The target was the bacterial addiction module toxin RelE.

Target sequence: MRVFKTKPFTRFARKEGINDAKLVEAVLEMEKGLDVVDMGGGLFKKRVARPGGGKRGGYRTAIAYREGMRSVFLHGFPKNDKANLTDEELAQLKKFAKLYL

Starting binder sequence: SLSESEKEFYEEIKDMFLDIFIDVVISFKLTKKQFKEIIKILKKVKNAKYDKEKLKELLEEFEKVVLKNAKAKKKDAKKILKKELKELYKAIKQ

A model of the two together, with the target as the first chain:
């Protein structure tokens, strides 16, 4: 399975130490409905644990979007307030995803 | 009916626009008017497909909405966006 990453997500993943194997695992879990929130318009919020971070290693948020037969990681969030999408940002991403994908 | 090279060009341009729009939403504070302008541009990009002159024109419109008129939320927002736009201009002209 090939996982596609946007450049914004690639920068996030590099900073947080999230490798491609973790992203493949996250997609498989998302297909089973594990730790995923359907936000509408083909947009999903999925938690991705960083390597070496157990339950106490912190919370990580990644948005994944599925286009046809591939999964696309659009953006990731560290655990602070500035990392969370506002309602307005979420609405903008959903409209973009619906239009472009 | 599309050649393989035309499909590859379209997919590359689509992916580069995806990268840019993610950075814009995350890194810039868009007014409702600015967002509506960007959505109109995206629709025209989708319809322009392989028309390089139209794509260049649309990218210039997008640049004006964001770089000239939108407020950055992050320190490096404009620098990153300028680099991404330069890469997209190059891809369109090839």

All structures and effects on binding described here were computed, and none has been tested by experiment.

## Round 1: I22S and F35R

I22S replaced a residue in binder helix 1 that rested against target Pro8 and Leu74, and F35R replaced one in helix 2 that lay along target Gln92 and Lys95. The substitutions were predicted to reduce affinity sharply, and the starting design remained the reference. No reliable binding arrangement emerged. Both mutations removed a hydrophobic surface, and Arg35 may also have been repelled by Lys95, but their effects could not be separated.

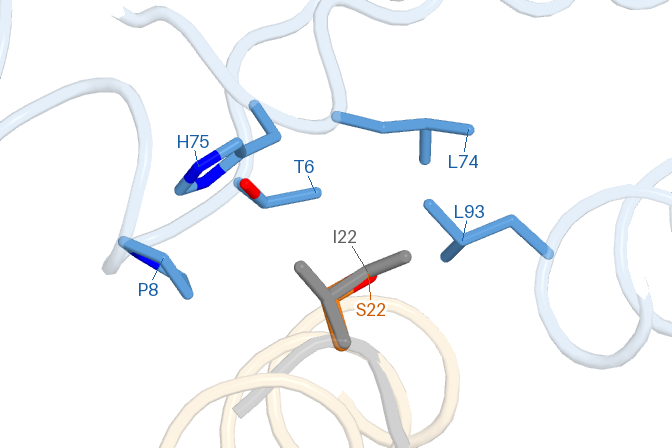
I22S near target Pro8, Leu74 and Leu93, with the old side chain in gray, the new one in orange and target residues in blue. Here and below, any dashes link polar atoms that lie close in one sampled model; a bond that most other predictions lack is treated as absent in the text.

## Round 2: L18Y

Binder Leu18, in helix 1, sat against target Thr6, Leu74 and Phe96. Following L18Y, predicted binding was reduced, and the reference was kept. The variant could not be placed on the target with confidence. A rigid aromatic ring was probably a poor fit for the space that leucine had filled.

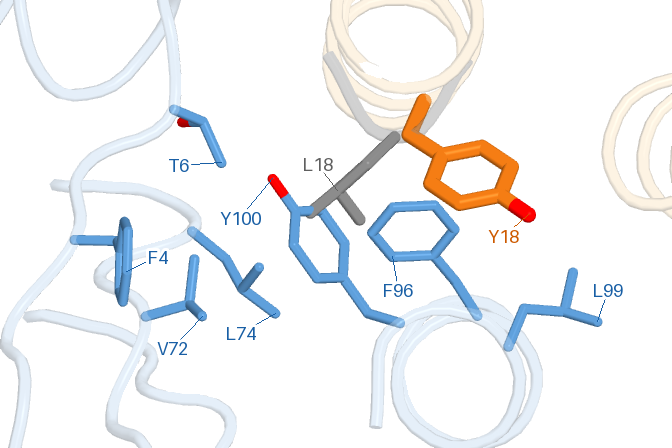
L18Y among target Thr6, Leu74, Phe96 and Tyr100.

## Round 3: K14L and L18F

In binder helix 1, K14L replaced a lysine lying against target Tyr100, while L18F altered the leucine beside target Thr6, Leu74 and Phe96. When both were introduced into the reference, modeled binding declined, and neither was retained.

Leu14 made no persistent contact. Phe18 met target Phe96, Leu99 and Tyr100 but left Thr6 and Leu74. Elsewhere, some contacts formed while others disappeared, including that of binder Leu42 with Phe96. The ring may have crowded its neighbors, although K14L could also have contributed.

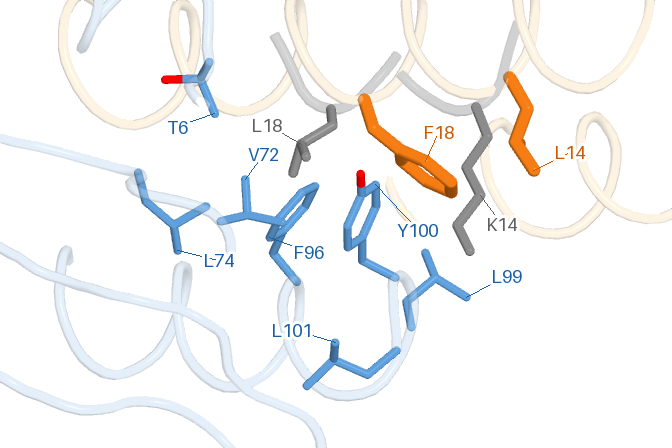
L18F and K14L near target Thr6, Leu74, Phe96, Leu99 and Tyr100.

## Round 4: E84D

E84D shortened an acidic side chain in binder helix 4 that only grazed target Lys7 and Arg11. The variant was expected to bind about as well as the reference and was not adopted. Asp84 kept the same marginal contacts, consistent with a peripheral residue whose charge had not changed.

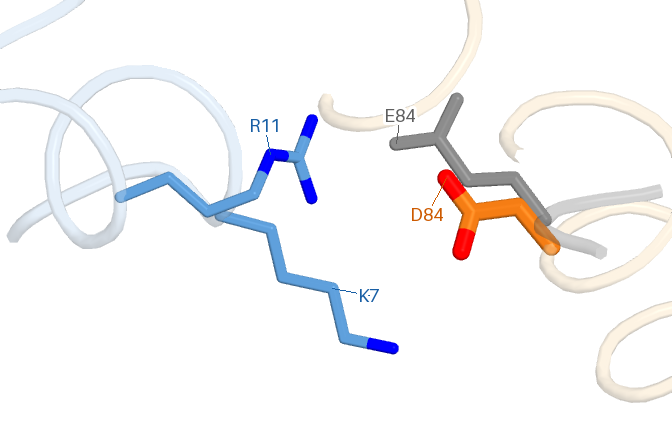
E84D beside target Lys7 and Arg11.

## Round 5: V25Q

V25Q replaced a valine in binder helix 1 that nestled against Glu89, Gln92 and Leu93 on a target helix. Our model estimated that the mutation greatly diminished binding, so valine was kept. The complex no longer had a well-defined arrangement. Despite its polar neighbors, this site appeared to need a compact nonpolar group, and a longer glutamine may have buried its amide without suitable hydrogen-bond partners.

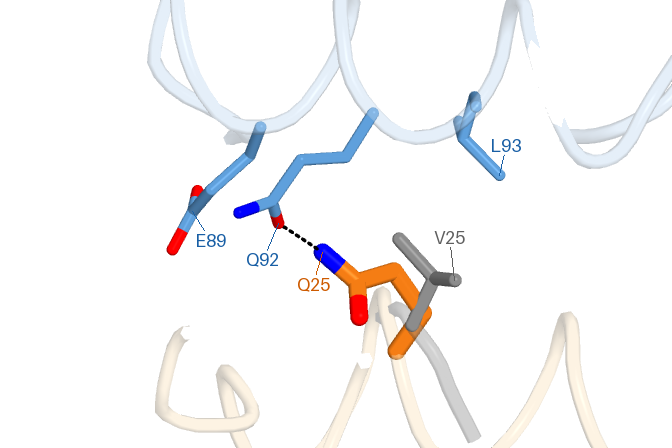
V25Q facing target Glu89, Gln92 and Leu93.

## Round 6: D23M and L42E

D23M replaced an aspartate in binder helix 1 that touched target Pro8 and formed a salt bridge with Arg11. L42E replaced a leucine in helix 2 that contacted target Phe96 and Tyr100. The substitutions caused a large drop in predicted affinity and were discarded. No dependable bound structure was obtained. Losing the salt bridge and forcing a carboxylate against an aromatic patch were both plausible causes.

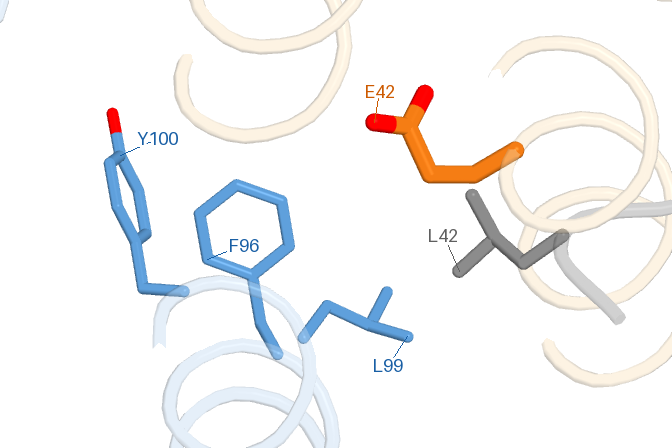
L42E near target Phe96, Leu99 and Tyr100.

## Round 7: V45L and I80R

Binder Val45, in helix 2, brushed target Tyr100, and binder Ile80, in helix 4, brushed target Arg11. Following V45L and I80R, computed binding was essentially unaltered, and the reference stayed in place. Leu45 had no lasting contact, Arg80 brought a positive charge close to Arg11, and binder Val25 lost touch with target Gln92. The like charges may have been tolerated because they lay at the rim, where water could screen them.

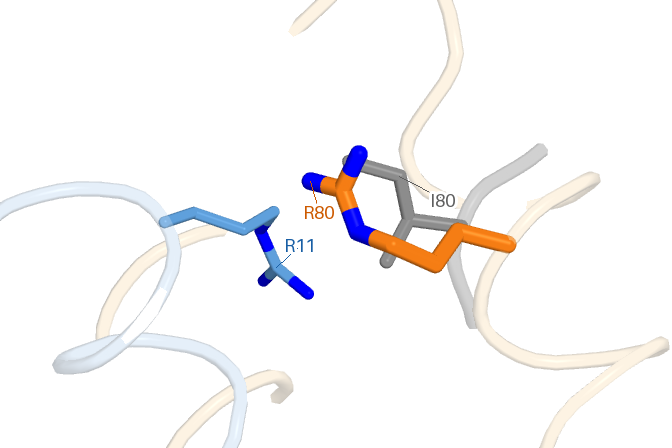
I80R beside target Arg11.

## Round 8: L30R

Leu30, in a binder loop, made only glancing contact with target Glu88 and Gln92. When L30R was introduced into the reference, predicted binding declined, and the mutation was dropped.

Arg30 formed no stable contact, even with Glu88. Binder Lys32 now reached Glu88 and binder Phe21 reached Gln92, but in helix 2, Phe35 lost target Lys95 and Ile39 lost target Leu99. The branched hydrophobic residue may have helped to position that helix.

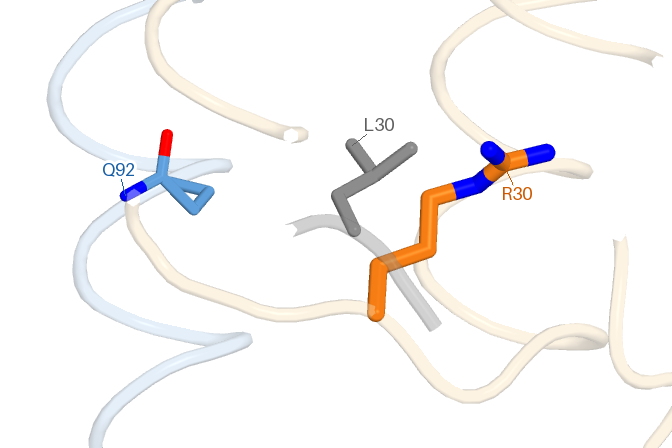
L30R near target Gln92.

## Round 9: D19S and I39L

D19S replaced an aspartate in binder helix 1 that lay against target Thr6, Lys7 and Pro8 and hydrogen-bonded to the Lys7 backbone. I39L altered a helix 2 residue touching target Lys95 and Leu99. The variant was predicted to bind more avidly than the reference, and it became the new reference.

Ser19 preserved the hydrogen bond and the contact with Lys7, while Leu39 touched only Lys95, so added contacts did not explain the gain. A neutral hydroxyl may have been easier to bury than a carboxylate, and leucine generally suits helices better than isoleucine, but neither mutation was tested alone.

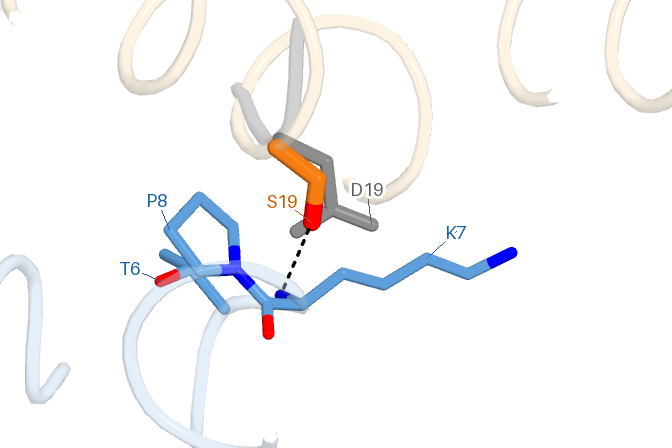
D19S against target Thr6, Lys7 and Pro8.

## Round 10: E84D

E84D was introduced into the updated reference, where binder Glu84 still only skimmed target Lys7 and Arg11. Our model estimated that it diminished binding, and it was not retained. Asp84 formed a salt bridge with Lys7, so the contacts did not account for the decline. The lower helix propensity of aspartate may have mattered, although the same mutation had been neutral in round 4.

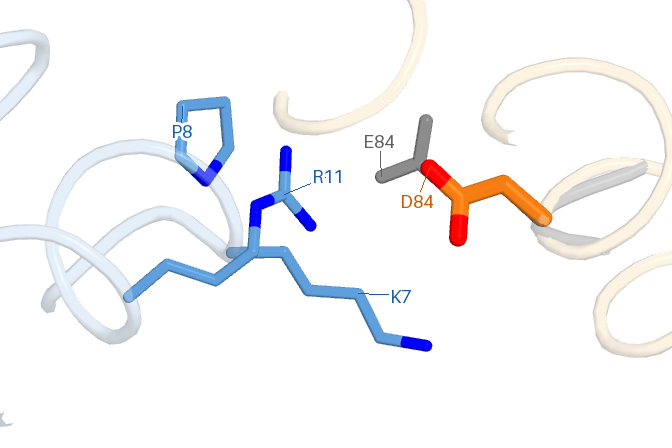
E84D near target Lys7, Pro8 and Arg11.

## Round 11: F35M and K46Y

In binder helix 2, F35M replaced the ring lying along target Gln92 and Lys95, and K46Y replaced a lysine hydrogen-bonded to the backbone of target Leu99. The substitutions were predicted to reduce affinity severely, and the reference stood. The binder's placement became uncertain. Either mutation could have been responsible, since methionine lacks the broad face of phenylalanine and tyrosine may not reproduce the lysine's hydrogen bond.

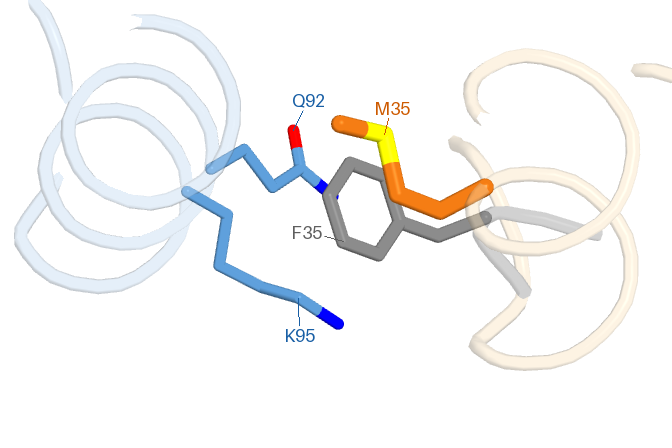
F35M beside target Gln92 and Lys95.

## Round 12: D15P and E87K

Binder Asp15, in helix 1, touched target Phe4, formed a salt bridge with Arg70 and hydrogen-bonded to Tyr100. Binder Glu87, in helix 4, formed a salt bridge with target Lys7. Following D15P and E87K, modeled binding was greatly reduced, and both were rejected.

Pro15 retained only a faint contact with Tyr100, and Lys87 placed a positive charge next to Lys7. The pair thus removed charge complementarity on both helices, and proline may also have distorted helix 1.

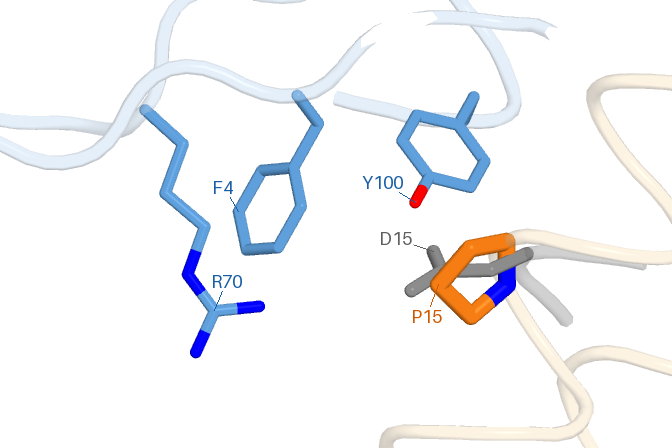
D15P near target Phe4, Arg70 and Tyr100.

## Round 13: I80L

Binder Ile80, in helix 4, lay at the edge of contact with target Arg11. When I80L was introduced into the reference, computed binding declined, so isoleucine was kept. Leu80 pressed more closely against Arg11, evidently without benefit. The contacts offered no clear explanation, particularly as arginine had been tolerated here alongside V45L.

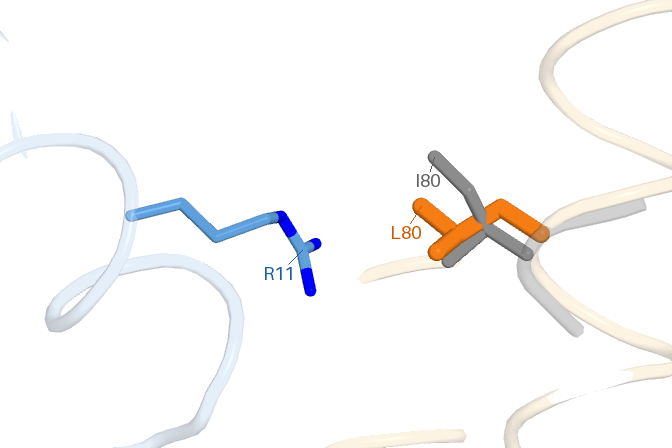
I80L next to target Arg11.

## Round 14: I22L and I26L

I22L and I26L changed the branching of two side chains in binder helix 1, the first touching target Pro8 and Leu74 and the second target His75. The variant was expected to bind far less avidly than the reference and was set aside.

Both leucines kept those contacts, and Leu22 also reached target Thr6. However, binder Asp15 lost target Phe4, and binder Leu18 lost Thr6. Branching farther from the backbone, at either position, may have shifted the helix against the target's strands.

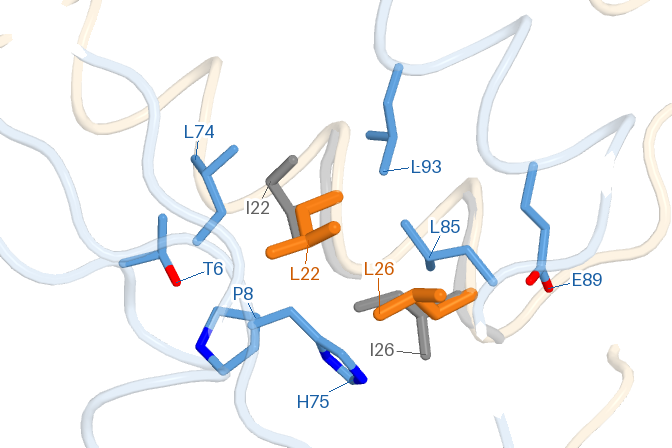
I22L and I26L near target Thr6, Pro8, Leu74 and His75.

## Round 15: E11Q and I22V

In binder helix 1, E11Q neutralized a glutamate with no consistent target contact, and I22V shortened the side chain against target Pro8 and Leu74. Our model estimated that the pair boosted binding, and both entered the reference.

Gln11 lightly touched target Arg70 and Tyr100, Val22 kept the contacts of isoleucine, and binder Ser19 gained target Thr6. Valine preserved the nonpolar, beta-branched shape that serine and leucine lacked, and its smaller size may have let the helix settle closer. Its contribution could not be distinguished from that of Gln11.

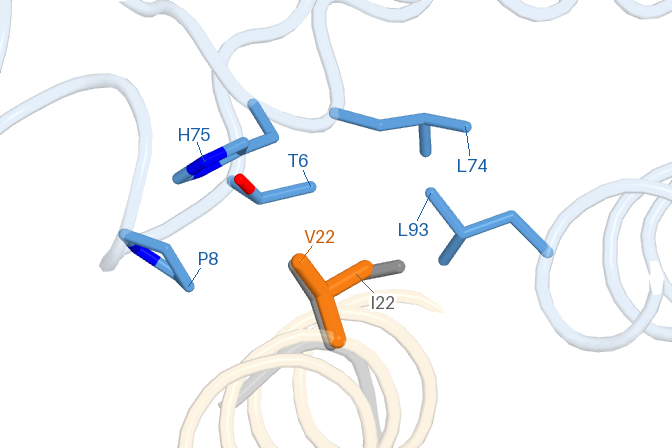
I22V against target Pro8, Leu74 and Leu93.

## Round 16: E84D

E84D was applied to a reference in which binder Glu84 now formed a salt bridge with target Arg11. The substitution was predicted to be neutral with respect to affinity and was not carried forward. Asp84 paired with target Lys7 instead, apparently trading one salt bridge for another of similar value.

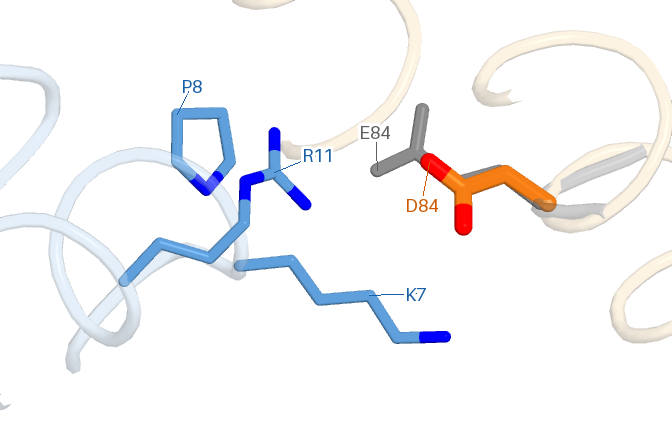
E84D with target Lys7, Pro8 and Arg11.

## Round 17: L18F and E84D

Binder Leu18 now contacted target Thr6, Leu74 and Tyr100, and binder Glu84 was paired with target Arg11. Following L18F and E84D, predicted binding was reduced, leaving the reference unchanged.

Asp84 kept the Arg11 salt bridge and touched Lys7. Phe18 again left Thr6 and Leu74, lying against Phe96, Leu99 and Tyr100. Binder Val22 gained target Leu93 and Phe96, but binder Lys14, Leu39 and Leu42 lost target Tyr100, Lys95 and Phe96, respectively. Because E84D alone had been neutral in this reference, crowding by the ring was the likelier cause.

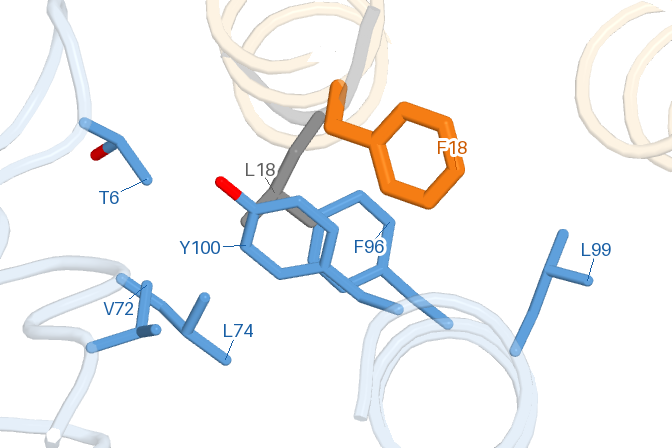
L18F among target Thr6, Leu74, Phe96, Leu99 and Tyr100.

## Round 18: L42M

Binder Leu42, in helix 2, touched only target Phe96 at this stage. When L42M was introduced into the reference, modeled binding improved, and the mutation was adopted. Met42 spanned Phe96, Leu99 and Tyr100, and binder Val22 gained target Leu93. The longer, flexible side chain probably conformed better to this hydrophobic patch, supplying a nonpolar surface that glutamate had lacked in round 6.

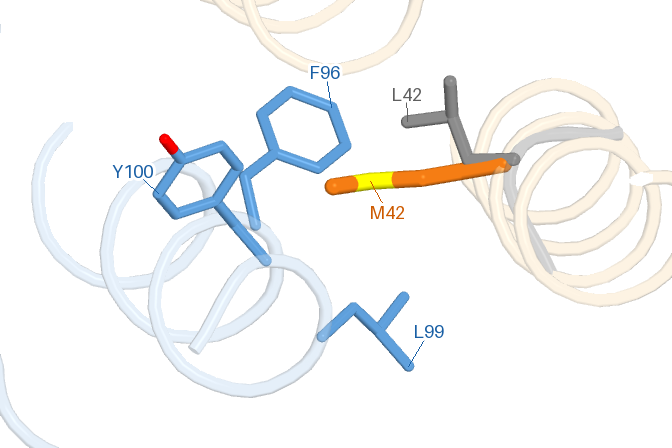
L42M against target Phe96, Leu99 and Tyr100.

## Round 19: L30I

L30I altered the binder loop residue that grazed target Glu88 and Gln92. The variant was expected to bind about as well as the reference, which was kept. Ile30 retained only a slight contact with Gln92. Together with the result for arginine, this suggested that hydrophobic character mattered more here than exact shape.

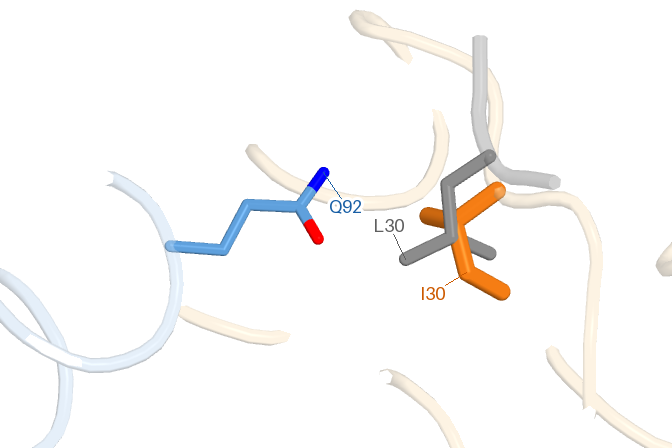
L30I near target Gln92.

## Final design and target preferences

The best design was the round 18 variant, which carried E11Q, D19S, I22V, I39L and L42M. It was predicted to bind far better than the starting design, and its interface was modeled with confidence.

Final binder sequence: SLSESEKEFYQEIKDMFLSIFVDVVISFKLTKKQFKEILKIMKKVKNAKYDKEKLKELLEEFEKVVLKNAKAKKKDAKKILKKELKELYKAIKQ

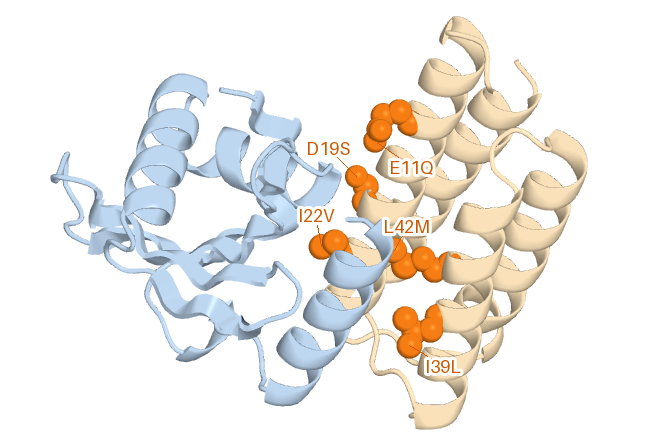
The final complex, with the target in pale blue, the binder in pale orange and side chains that differ from the start as orange spheres.

The predictions favored a closely fitted nonpolar face on binder helix 1. Leu18 lay against target Thr6, Leu74 and Tyr100, Phe21 against Phe96, and Ile26 against His75. Small beta-branched residues suited position 22, against target Pro8, Leu74 and Leu93, and position 25, against Glu89, Gln92, Leu93 and Phe96. On binder helix 2, Phe35, Ile38, Leu39 and Met42 converged on target Phe96, and the flexible methionine, the only mutation predicted to help on its own, extended to Leu99 and Tyr100.

Around this core, the favored design matched acidic binder residues to basic target residues: Asp15 to Arg70, Asp23 and Glu84 to Arg11, and Glu87 to Lys7. Binder Lys73 paired with target Glu89. Binder Ser19 and Lys46 hydrogen-bonded to the target backbone at Lys7 and Leu99, respectively, and binder Gln11 and Asp15 to target Tyr100.

The predictions argued against aromatic rings at binder position 18, glutamine at 25, arginine at 30 and leucine at 80. Less directly, since these were tested only in pairs, they disfavored serine at 22, leucine at 22 and 26, glutamate at 42, and the loss of Asp15, Asp23, Phe35, Lys46 or Glu87. Added contacts near target Lys7 and Arg11 from binder positions 80 and 84 brought no predicted gain.